The target is the flagellar assembly factor FliW from Eubacteriales, and the sequence used here may represent one domain of the protein. The binding site combines a hydrophobic patch on its strands with the surrounding loops and a short helical stretch. The binder is a nanobody (VHH) of 119 residues. Nothing here has been tested at the bench, so all structures and changes in binding are computed predictions.

Target sequence: MVQVTTTRFGVLEAKEEDLIHFPLGMLAFEDLKEYLLLPVADNPVFYWLQAVQEPAVAFLLVDPFMVFPGYEVELNLLHNETLQADGPKQVVIYAVVTIPPSGVKDMTANLLGPVAVNLGAKKGLQLVLEGTRYTTRHSLFQPEKPQPAQAASRKEAGGCW

Starting nanobody: QVQLVESGGGLVQAGGSLRLSCGASGTISNIIETGWYRQASGKQRELVASIIFSVDTDYADSVKGRFTISRDNAKNTVYLQMNSLKPEDTAVYYCKAATLRGSRRFDYWGQGTQVTVSS

In silico complex, binder last:
Amino acid sequence: MVQVTTTRFGVLEAKEEDLIHFPLGMLAFEDLKEYLLLPVADNPVFYWLQAVQEPAVAFLLVDPFMVFPGYEVELNLLHNETLQADGPKQVVIYAVVTIPPSGVKDMTANLLGPVAVNLGAKKGLQLVLEGTRYTTRHSLFQPEKPQPAQAASRKEAGGCW
Amino acid sequence: QVQLVESGGGLVQAGGSLRLSCGASGTISNIIETGWYRQASGKQRELVASIIFSVDTDYADSVKGRFTISRDNAKNTVYLQMNSLKPEDTAVYYCKAATLRGSRRFDYWGQGTQVTVSS
Repeated sequence: MVQVTTTRFGVLEAKEEDLIHFPLGMLAFEDLKEYLLLPVADNPVFYWLQAVQEPAVAFLLVDPFMVFPGYEVELNLLHNETLQADGPKQVVIYAVVTIPPSGVKDMTANLLGPVAVNLGAKKGLQLVLEGTRYTTRHSLFQPEKPQPAQAASRKEAGGCW
Repeated sequence: QVQLVESGGGLVQAGGSLRLSCGASGTISNIIETGWYRQASGKQRELVASIIFSVDTDYADSVKGRFTISRDNAKNTVYLQMNSLKPEDTAVYYCKAATLRGSRRFDYWGQGTQVTVSS
């Protein structure tokens, strides 16, 4: 059992076999190589990727295929060797979510740099999808439409003020 | 349809405390944010406190250190503990649960509860 101190979750108890090794770390956090993948309560498409070595470092992840129709990721031979994967069925893809100061309504997913995880081998790798149209800032929300005016015709029979 | 129901509002003297509660009439899935907003007379609705992705808390600067948001996961109930209340905290307080299914957002709002802080 390993105790993992976190600012968000308190002290977690984890089995060593549940730790996920990132041989290259995450971009901008290359020195942090050991992670826990934690589900978000009440939301099955979001996860926290918690650094074992740094309590304050965690990445919010989303299942990008559930949010972005048509998202595609190809793994090359080097990716598969790093992940110890025999094929794509062993690898799960996540996208890193950024929440800007303006709040959750403007959060974005990094579809250019997805996170690949082989949960069986406990290996992770952040990719860069060169040569695609993906960016680091894809909005998770469609713009909301205004409420239709059809209900207003029943309400407005007596006058407008 | 699922409804959010606030309770715990009322009249209190400056310096006093109130605790707001927010429950749901049913199950809300795919939650990304729960929290409290307020609207004073003649002003825009503003964030007071939220819990994002189950664990991250966010507070308006005007309430930091005085208000505490919390959640009872077993009861699926969100609380706002309001201490050291000031007259400028007077507002209607609304509970919110924001959800995301696919790329479509849907927000649940309560009807609001009045909080009045006398000077």

Residues are numbered sequentially along each chain, without an antibody numbering scheme. In the starting model, the binder's CDR2 sets Phe53 against the target's Val40, Phe46, Trp48, Leu60, Ile99 and Met107. The backbone of CDR1 hydrogen-bonds to the target's Asp42 and Asn43, while CDR3 lies along its Leu140, Phe141 and Gln142. The binder's Asp56 and Arg71 form salt bridges with the target's Arg8 and Asp42, respectively.

Each candidate carries one or more swaps and is compared with the reference, the best design up to that point.

## Candidate 1: F53W and G102A

With F53W in CDR2 and G102A in CDR3, computed binding goes down. In the reference, the binder's Phe53 fills the hydrophobic patch and makes a backbone hydrogen bond to the target's Trp48, while Gly102 only grazes the target's Met66, Val67 and Leu140. The candidate cannot be placed reliably, so its new contacts are unknown. Both swaps add bulk, and either could be responsible.

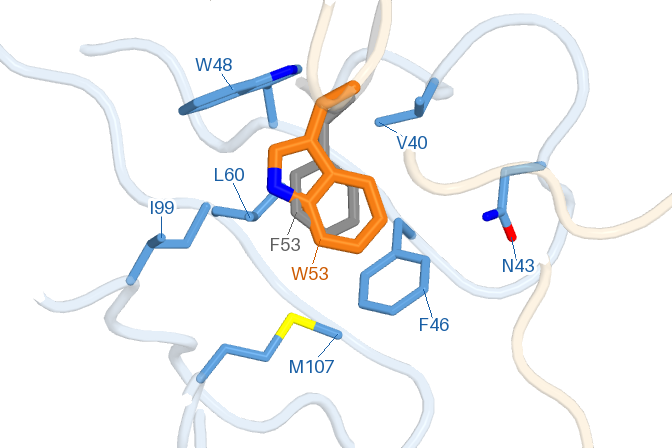
F53W beside the target's Val40, Phe46, Trp48 and Leu60, with the old side chain in gray, the new one in orange and target residues in blue. In every panel, a dashed line is a polar contact in that particular model; only those that persist from model to model count as bonds in the text.

## Candidate 2: S29D, I32L and F53H

The CDR1 swaps S29D and I32L, together with F53H, are computed to be unfavorable. The binder's Ser29 lies at the edge of the target's Asp42, and Ile32 rests against the target's Phe46, Val104 and Phe141. Again no dependable binding arrangement emerges. Histidine may be too polar for the patch that Phe53 occupies, and aspartate brings a negative charge near Asp42, but the effects cannot be separated.

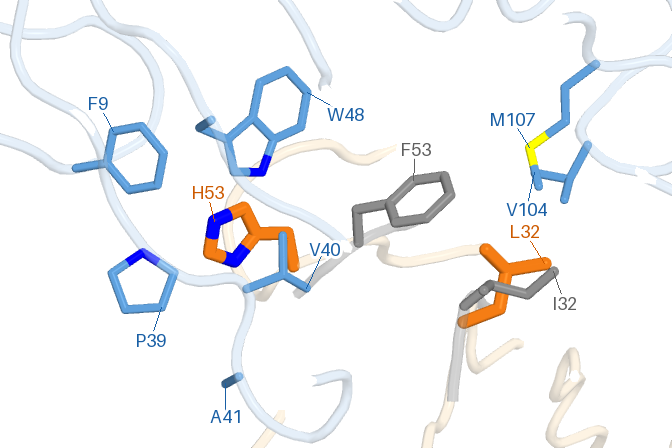
F53H and I32L laid onto the earlier design's pose, near the target's Val40, Trp48, Val104 and Met107.

## Candidate 3: F53W

F53W on its own sends computed binding down. The close fit of the binder's Phe53 among the target's hydrophobic side chains gives way to a complex too uncertain to interpret. This swap is therefore enough to cause a predicted loss without G102A. Since tryptophan is also aromatic and largely nonpolar, the likely difficulty is the size and shape of its rigid double ring.

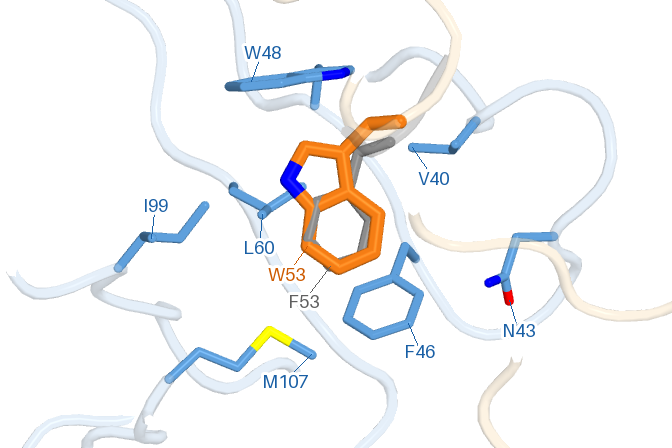
F53W among the target's Val40, Phe46, Trp48, Leu60, Ile99 and Met107.

## Candidate 4: I32S, I52L and F53I

When I32S, I52L and F53I are combined, computed binding falls. All three alter hydrophobic contacts: the binder's Ile32 and Ile52 both touch the target's Val104, and Phe53 occupies the adjoining patch. The position of this candidate on the target is unresolved. Serine removes nonpolar surface, and isoleucine may not reach as far as phenylalanine, though no individual swap can be blamed.

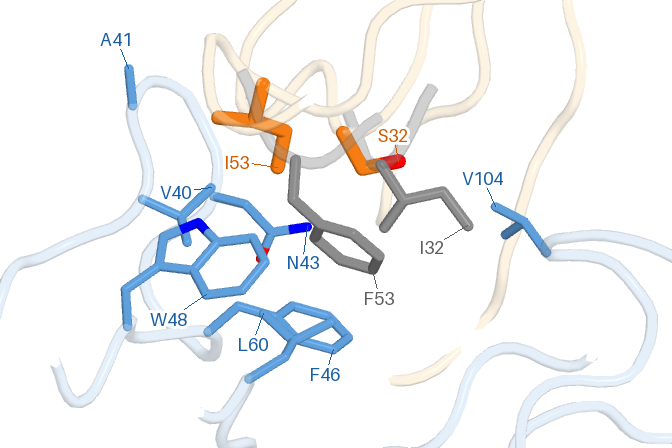
F53I and I32S laid onto the earlier design's pose, with the target's Val40, Phe46, Trp48, Leu60 and Val104.

## Candidate 5: R105Y

R105Y, in CDR3, is computed to be favorable, and this candidate becomes the reference. The binder's Arg105 lies against the target's Phe141 and forms a salt bridge with its Glu144. Tyrosine gives up that bridge, keeps Phe141 and adds contact with the target's Lys105. An uncharged ring plausibly suits a place between an aromatic side chain and a lysine better than another positive charge does.

Hydrogen bonds elsewhere may also contribute. The binder's Ser54 trades the backbone of the target's Ala41 for Asp42, and the backbone of its Leu100 gains a bond to the target's Asn43.

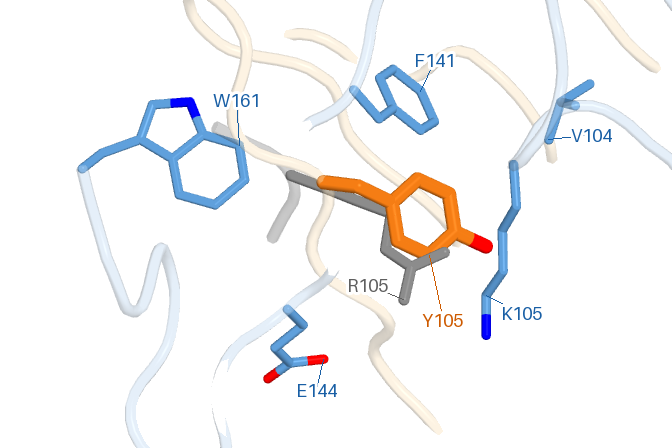
R105Y with the target's Val104, Lys105, Phe141 and Glu144.

## Candidate 6: S103T

Computed binding goes down with S103T in CDR3. The binder's Ser103 only brushes the target's Val67, Leu140, Phe141 and Gln142, whereas threonine settles against Val67. Meanwhile, the binder's Asp56 loses contact with the target's Trp48. Threonine's branching next to the backbone might shift the loop, but the local contacts do not explain the decline.

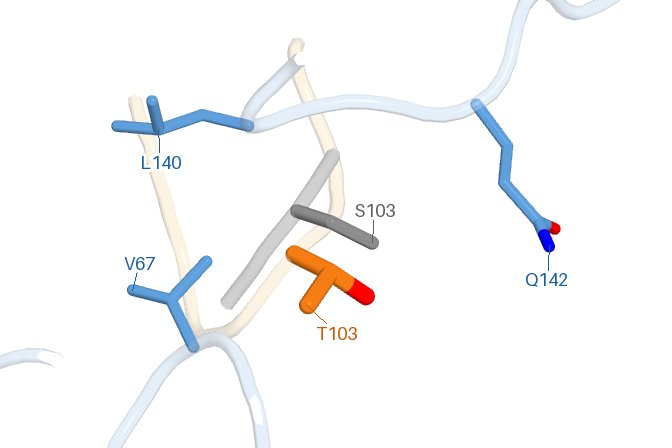
S103T near the target's Val67, Leu140 and Gln142.

## Candidate 7: F53M and F106N

Pairing F53M with the CDR3 swap F106N makes computed binding go up, and both are carried forward. The binder's Met53 keeps the contacts with the target's Val40, Phe46, Trp48, Leu60 and Met107, along with the backbone hydrogen bond to Trp48, but no longer reaches Ile99. The binder's Phe106 only skims the target's Glu144, and Asn106 has no lasting contact.

Elsewhere, the binder's Leu100 gains contact with the target's Leu140, while its Ile32 leaves Phe141. Flexible, nonpolar methionine may adapt to a space that tryptophan cannot fit, although the predicted gain belongs to the two swaps jointly.

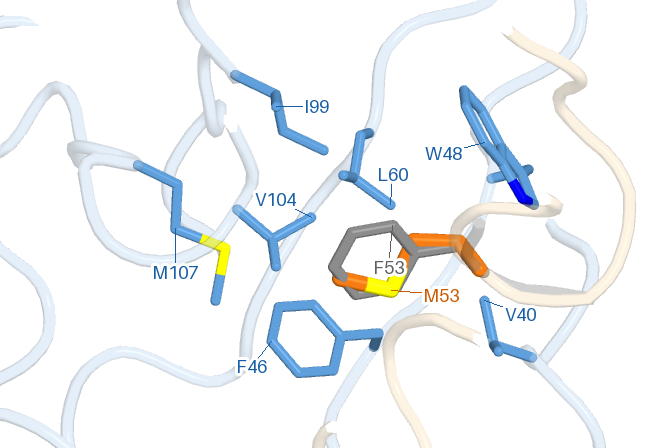
F53M with the target's Val40, Phe46, Trp48, Leu60, Ile99 and Met107.

## Candidate 8: S29L

S29L leaves computed binding essentially unchanged, and the reference stands. Both serine and leucine make only glancing contact with the target's Asp42. This CDR1 position seems to offer a larger hydrophobic side chain nothing to rest against.

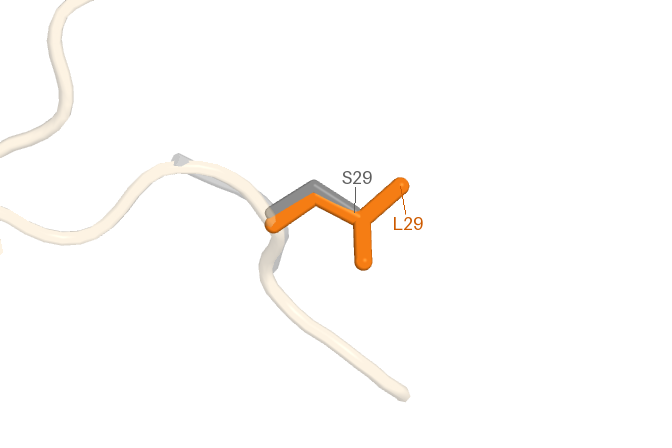
S29L, with no target residue close enough to be drawn.

## Candidate 9: S103P

The swap S103P is computed to be neutral and is not kept. Like serine, proline lightly touches the target's Val67, Leu140 and Phe141, and it also brushes Gln142. The loop apparently accepts a constrained backbone here, so it needs neither serine's hydroxyl nor its backbone NH.

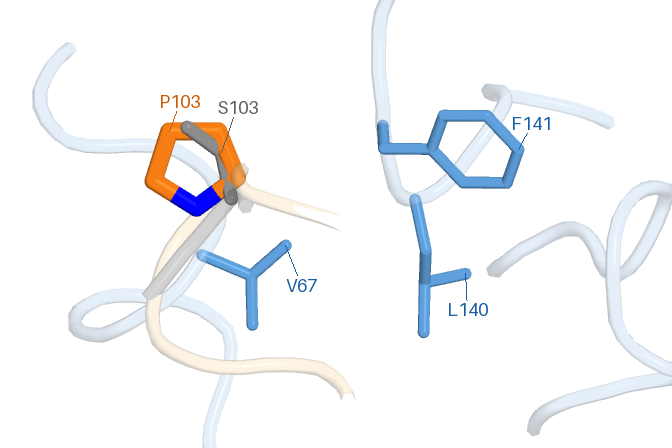
S103P beside the target's Val67, Leu140 and Phe141.

## Candidate 10: N30G, S103R and D107E

With N30G in CDR1 and S103R and D107E in CDR3, computed binding rises, and all three enter the reference. The binder's Gly30 preserves the hydrogen bonds that Asn30 makes to the target's Asp42 and Asn43, since these use the binder's backbone. Arg103 replaces serine's light contacts with firmer packing against the target's Val67. The binder's Glu107 just reaches the target's Lys105, whereas Asp107 has no stable partner.

The longer acidic side chain might add a weak attraction to that lysine, but no swap is isolated. Contact with Val67 is an insufficient explanation, because Thr103 makes it too and is computed to be unfavorable.

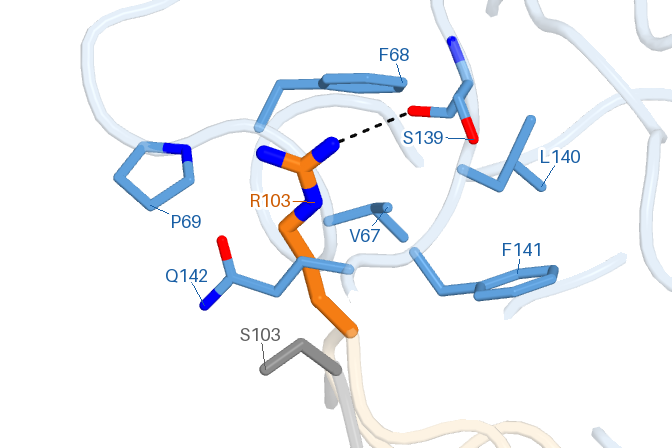
S103R with the target's Val67, Pro69, Leu140, Phe141 and Gln142.

## Candidate 11: I32V

Computed binding holds level with I32V, so isoleucine stays. The shorter valine still packs against the target's Phe46 and Val104 but loses Asn43. This suggests that the hydrophobic contacts are the useful part of this CDR1 position.

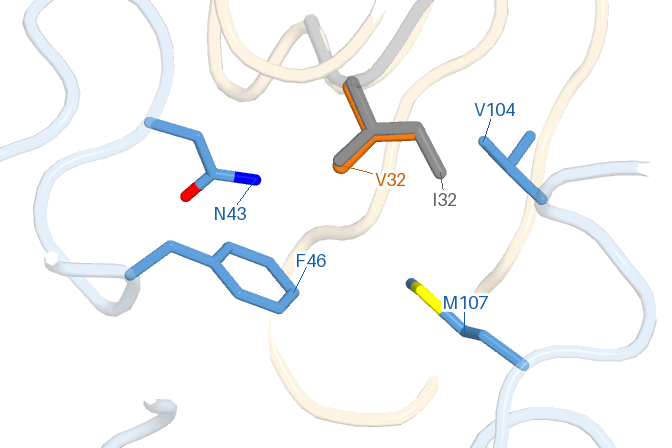
I32V near the target's Asn43, Phe46, Val104 and Met107.

## Candidate 12: D56L, L100K and Y105D

Together, D56L in CDR2 and L100K and Y105D in CDR3 make little difference to computed binding, and none is retained. The binder's Leu56 keeps contact with the target's Trp48 but cannot form the salt bridge to Arg8. Lys100 still lies against the target's Phe46 and Phe141, presumably through its hydrocarbon stem. It hydrogen-bonds to the backbone of Leu140 in place of leucine's packing there and its backbone bond to Asn43. The binder's Asp105 keeps the target's Phe141 but loses Lys105.

The binder's Ile31 gains a backbone bond to the target's Asn43, while its Ile32, Met53 and Ser54 lose contacts with Asn43, Val40 and Asp42, respectively. Gains and losses may cancel, so the individual swaps need not be neutral.

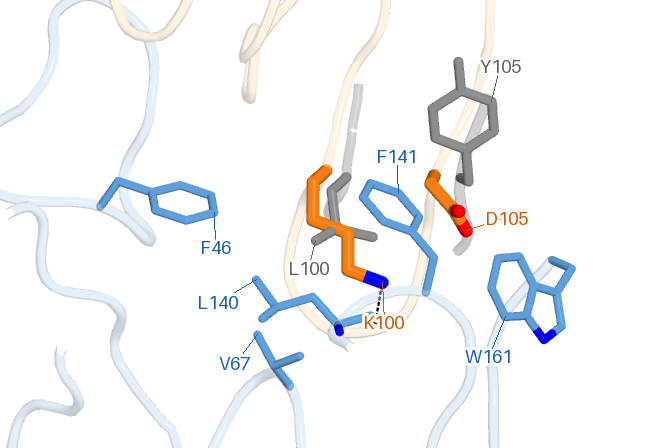
L100K and Y105D, with the old binder laid onto the new pose, beside the target's Phe46, Val67, Leu140 and Phe141.

## Candidate 13: G30D, Y105F and N106D

The combination of G30D, Y105F and N106D is computed to be about neutral, leaving the reference in place. The binder's Asp30 keeps the backbone bonds to the target's Asp42 and Asn43. Phe105 retains the target's Lys105 and Phe141 and adds Val104, which suggests that tyrosine's hydroxyl is dispensable. Position 106 still has no consistent partner, and the binder's Asp56 gains packing against the target's Arg8.

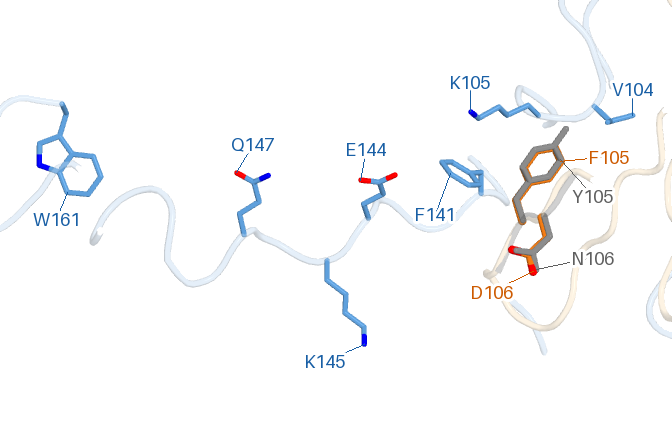
Y105F and N106D with the target's Val104, Lys105, Phe141 and Glu144.

## Candidate 14: I31M

I31M in CDR1 has no appreciable effect on computed binding and is not adopted. Methionine, like isoleucine, rests against the target's Asp42 and bonds to it backbone to backbone. The binder's neighboring Gly30 loses its own backbone bond to Asp42, with no evident cost.

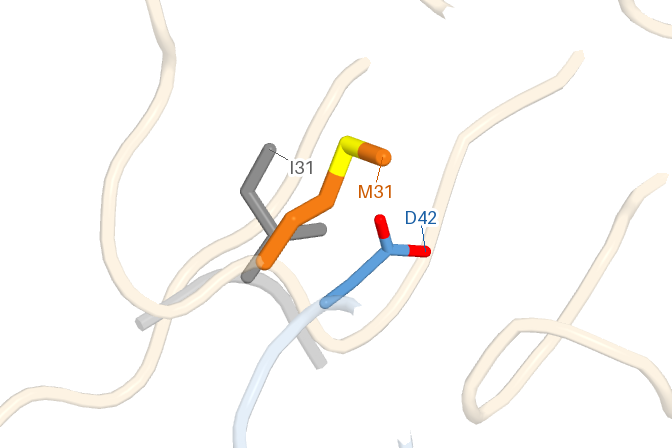
I31M next to the target's Asp42.

## Candidate 15: R103N

After R103N, computed binding is about the same, and arginine remains. Asparagine exchanges packing against the target's Val67 for faint contacts with Val67, Leu140, Phe141 and Gln142. Arginine's length and charge thus appear unnecessary, which weakens the case that S103R drives the predicted gain in candidate 10.

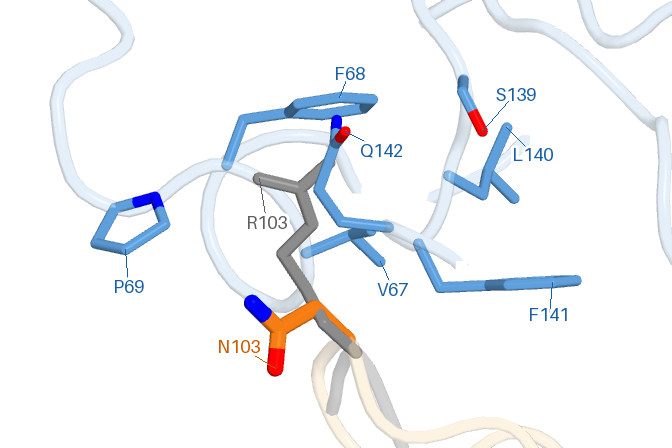
R103N with the target's Val67, Pro69, Leu140, Phe141 and Gln142.

## The resulting design

The best design is candidate 10, which carries N30G, F53M, S103R, R105Y, F106N and D107E. Its computed binding is far better than that of the starting nanobody, although the interface is predicted with only moderate confidence.

Final nanobody: QVQLVESGGGLVQAGGSLRLSCGASGTISGIIETGWYRQASGKQRELVASIIMSVDTDYADSVKGRFTISRDNAKNTVYLQMNSLKPEDTAVYYCKAATLRGRRYNEYWGQGTQVTVSS

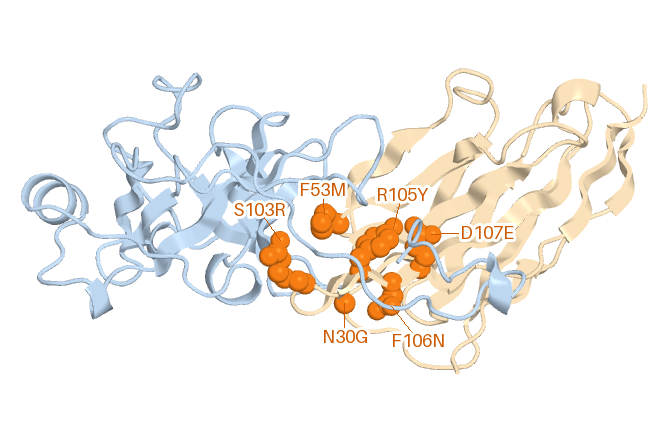
The whole final complex, with the target in pale blue, the binder in pale orange and the side chains that differ from the start as orange spheres.

## What FliW asks of a binder

The predictions favor a hydrophobic side chain of moderate size at binder position 53, facing the target's Val40, Phe46, Trp48, Leu60 and Met107. Methionine or phenylalanine serves. Around it, the favored design places Ile32 against the target's Phe46 and Val104, where valine also suffices, and Leu100 against Phe46, Leu140 and Phe141. At binder position 105, tyrosine is preferred to arginine beside the target's Lys105 and Phe141, and phenylalanine appears comparable.

The polar edge is held by backbone hydrogen bonds from binder positions 30 and 31 to the target's loop at Asp42 and Asn43, and these positions tolerate different side chains. The binder's Ser54 and Arg71 also engage Asp42. The salt bridge from the binder's Asp56 to the target's Arg8 is present in the best design but is not shown to be essential. Binder positions 29 and 103 are largely permissive.

The clearest swaps to avoid are tryptophan at 53 and threonine at 103, each computed to be unfavorable on its own. Histidine and isoleucine at 53 are also suspect, though they appear only alongside other swaps.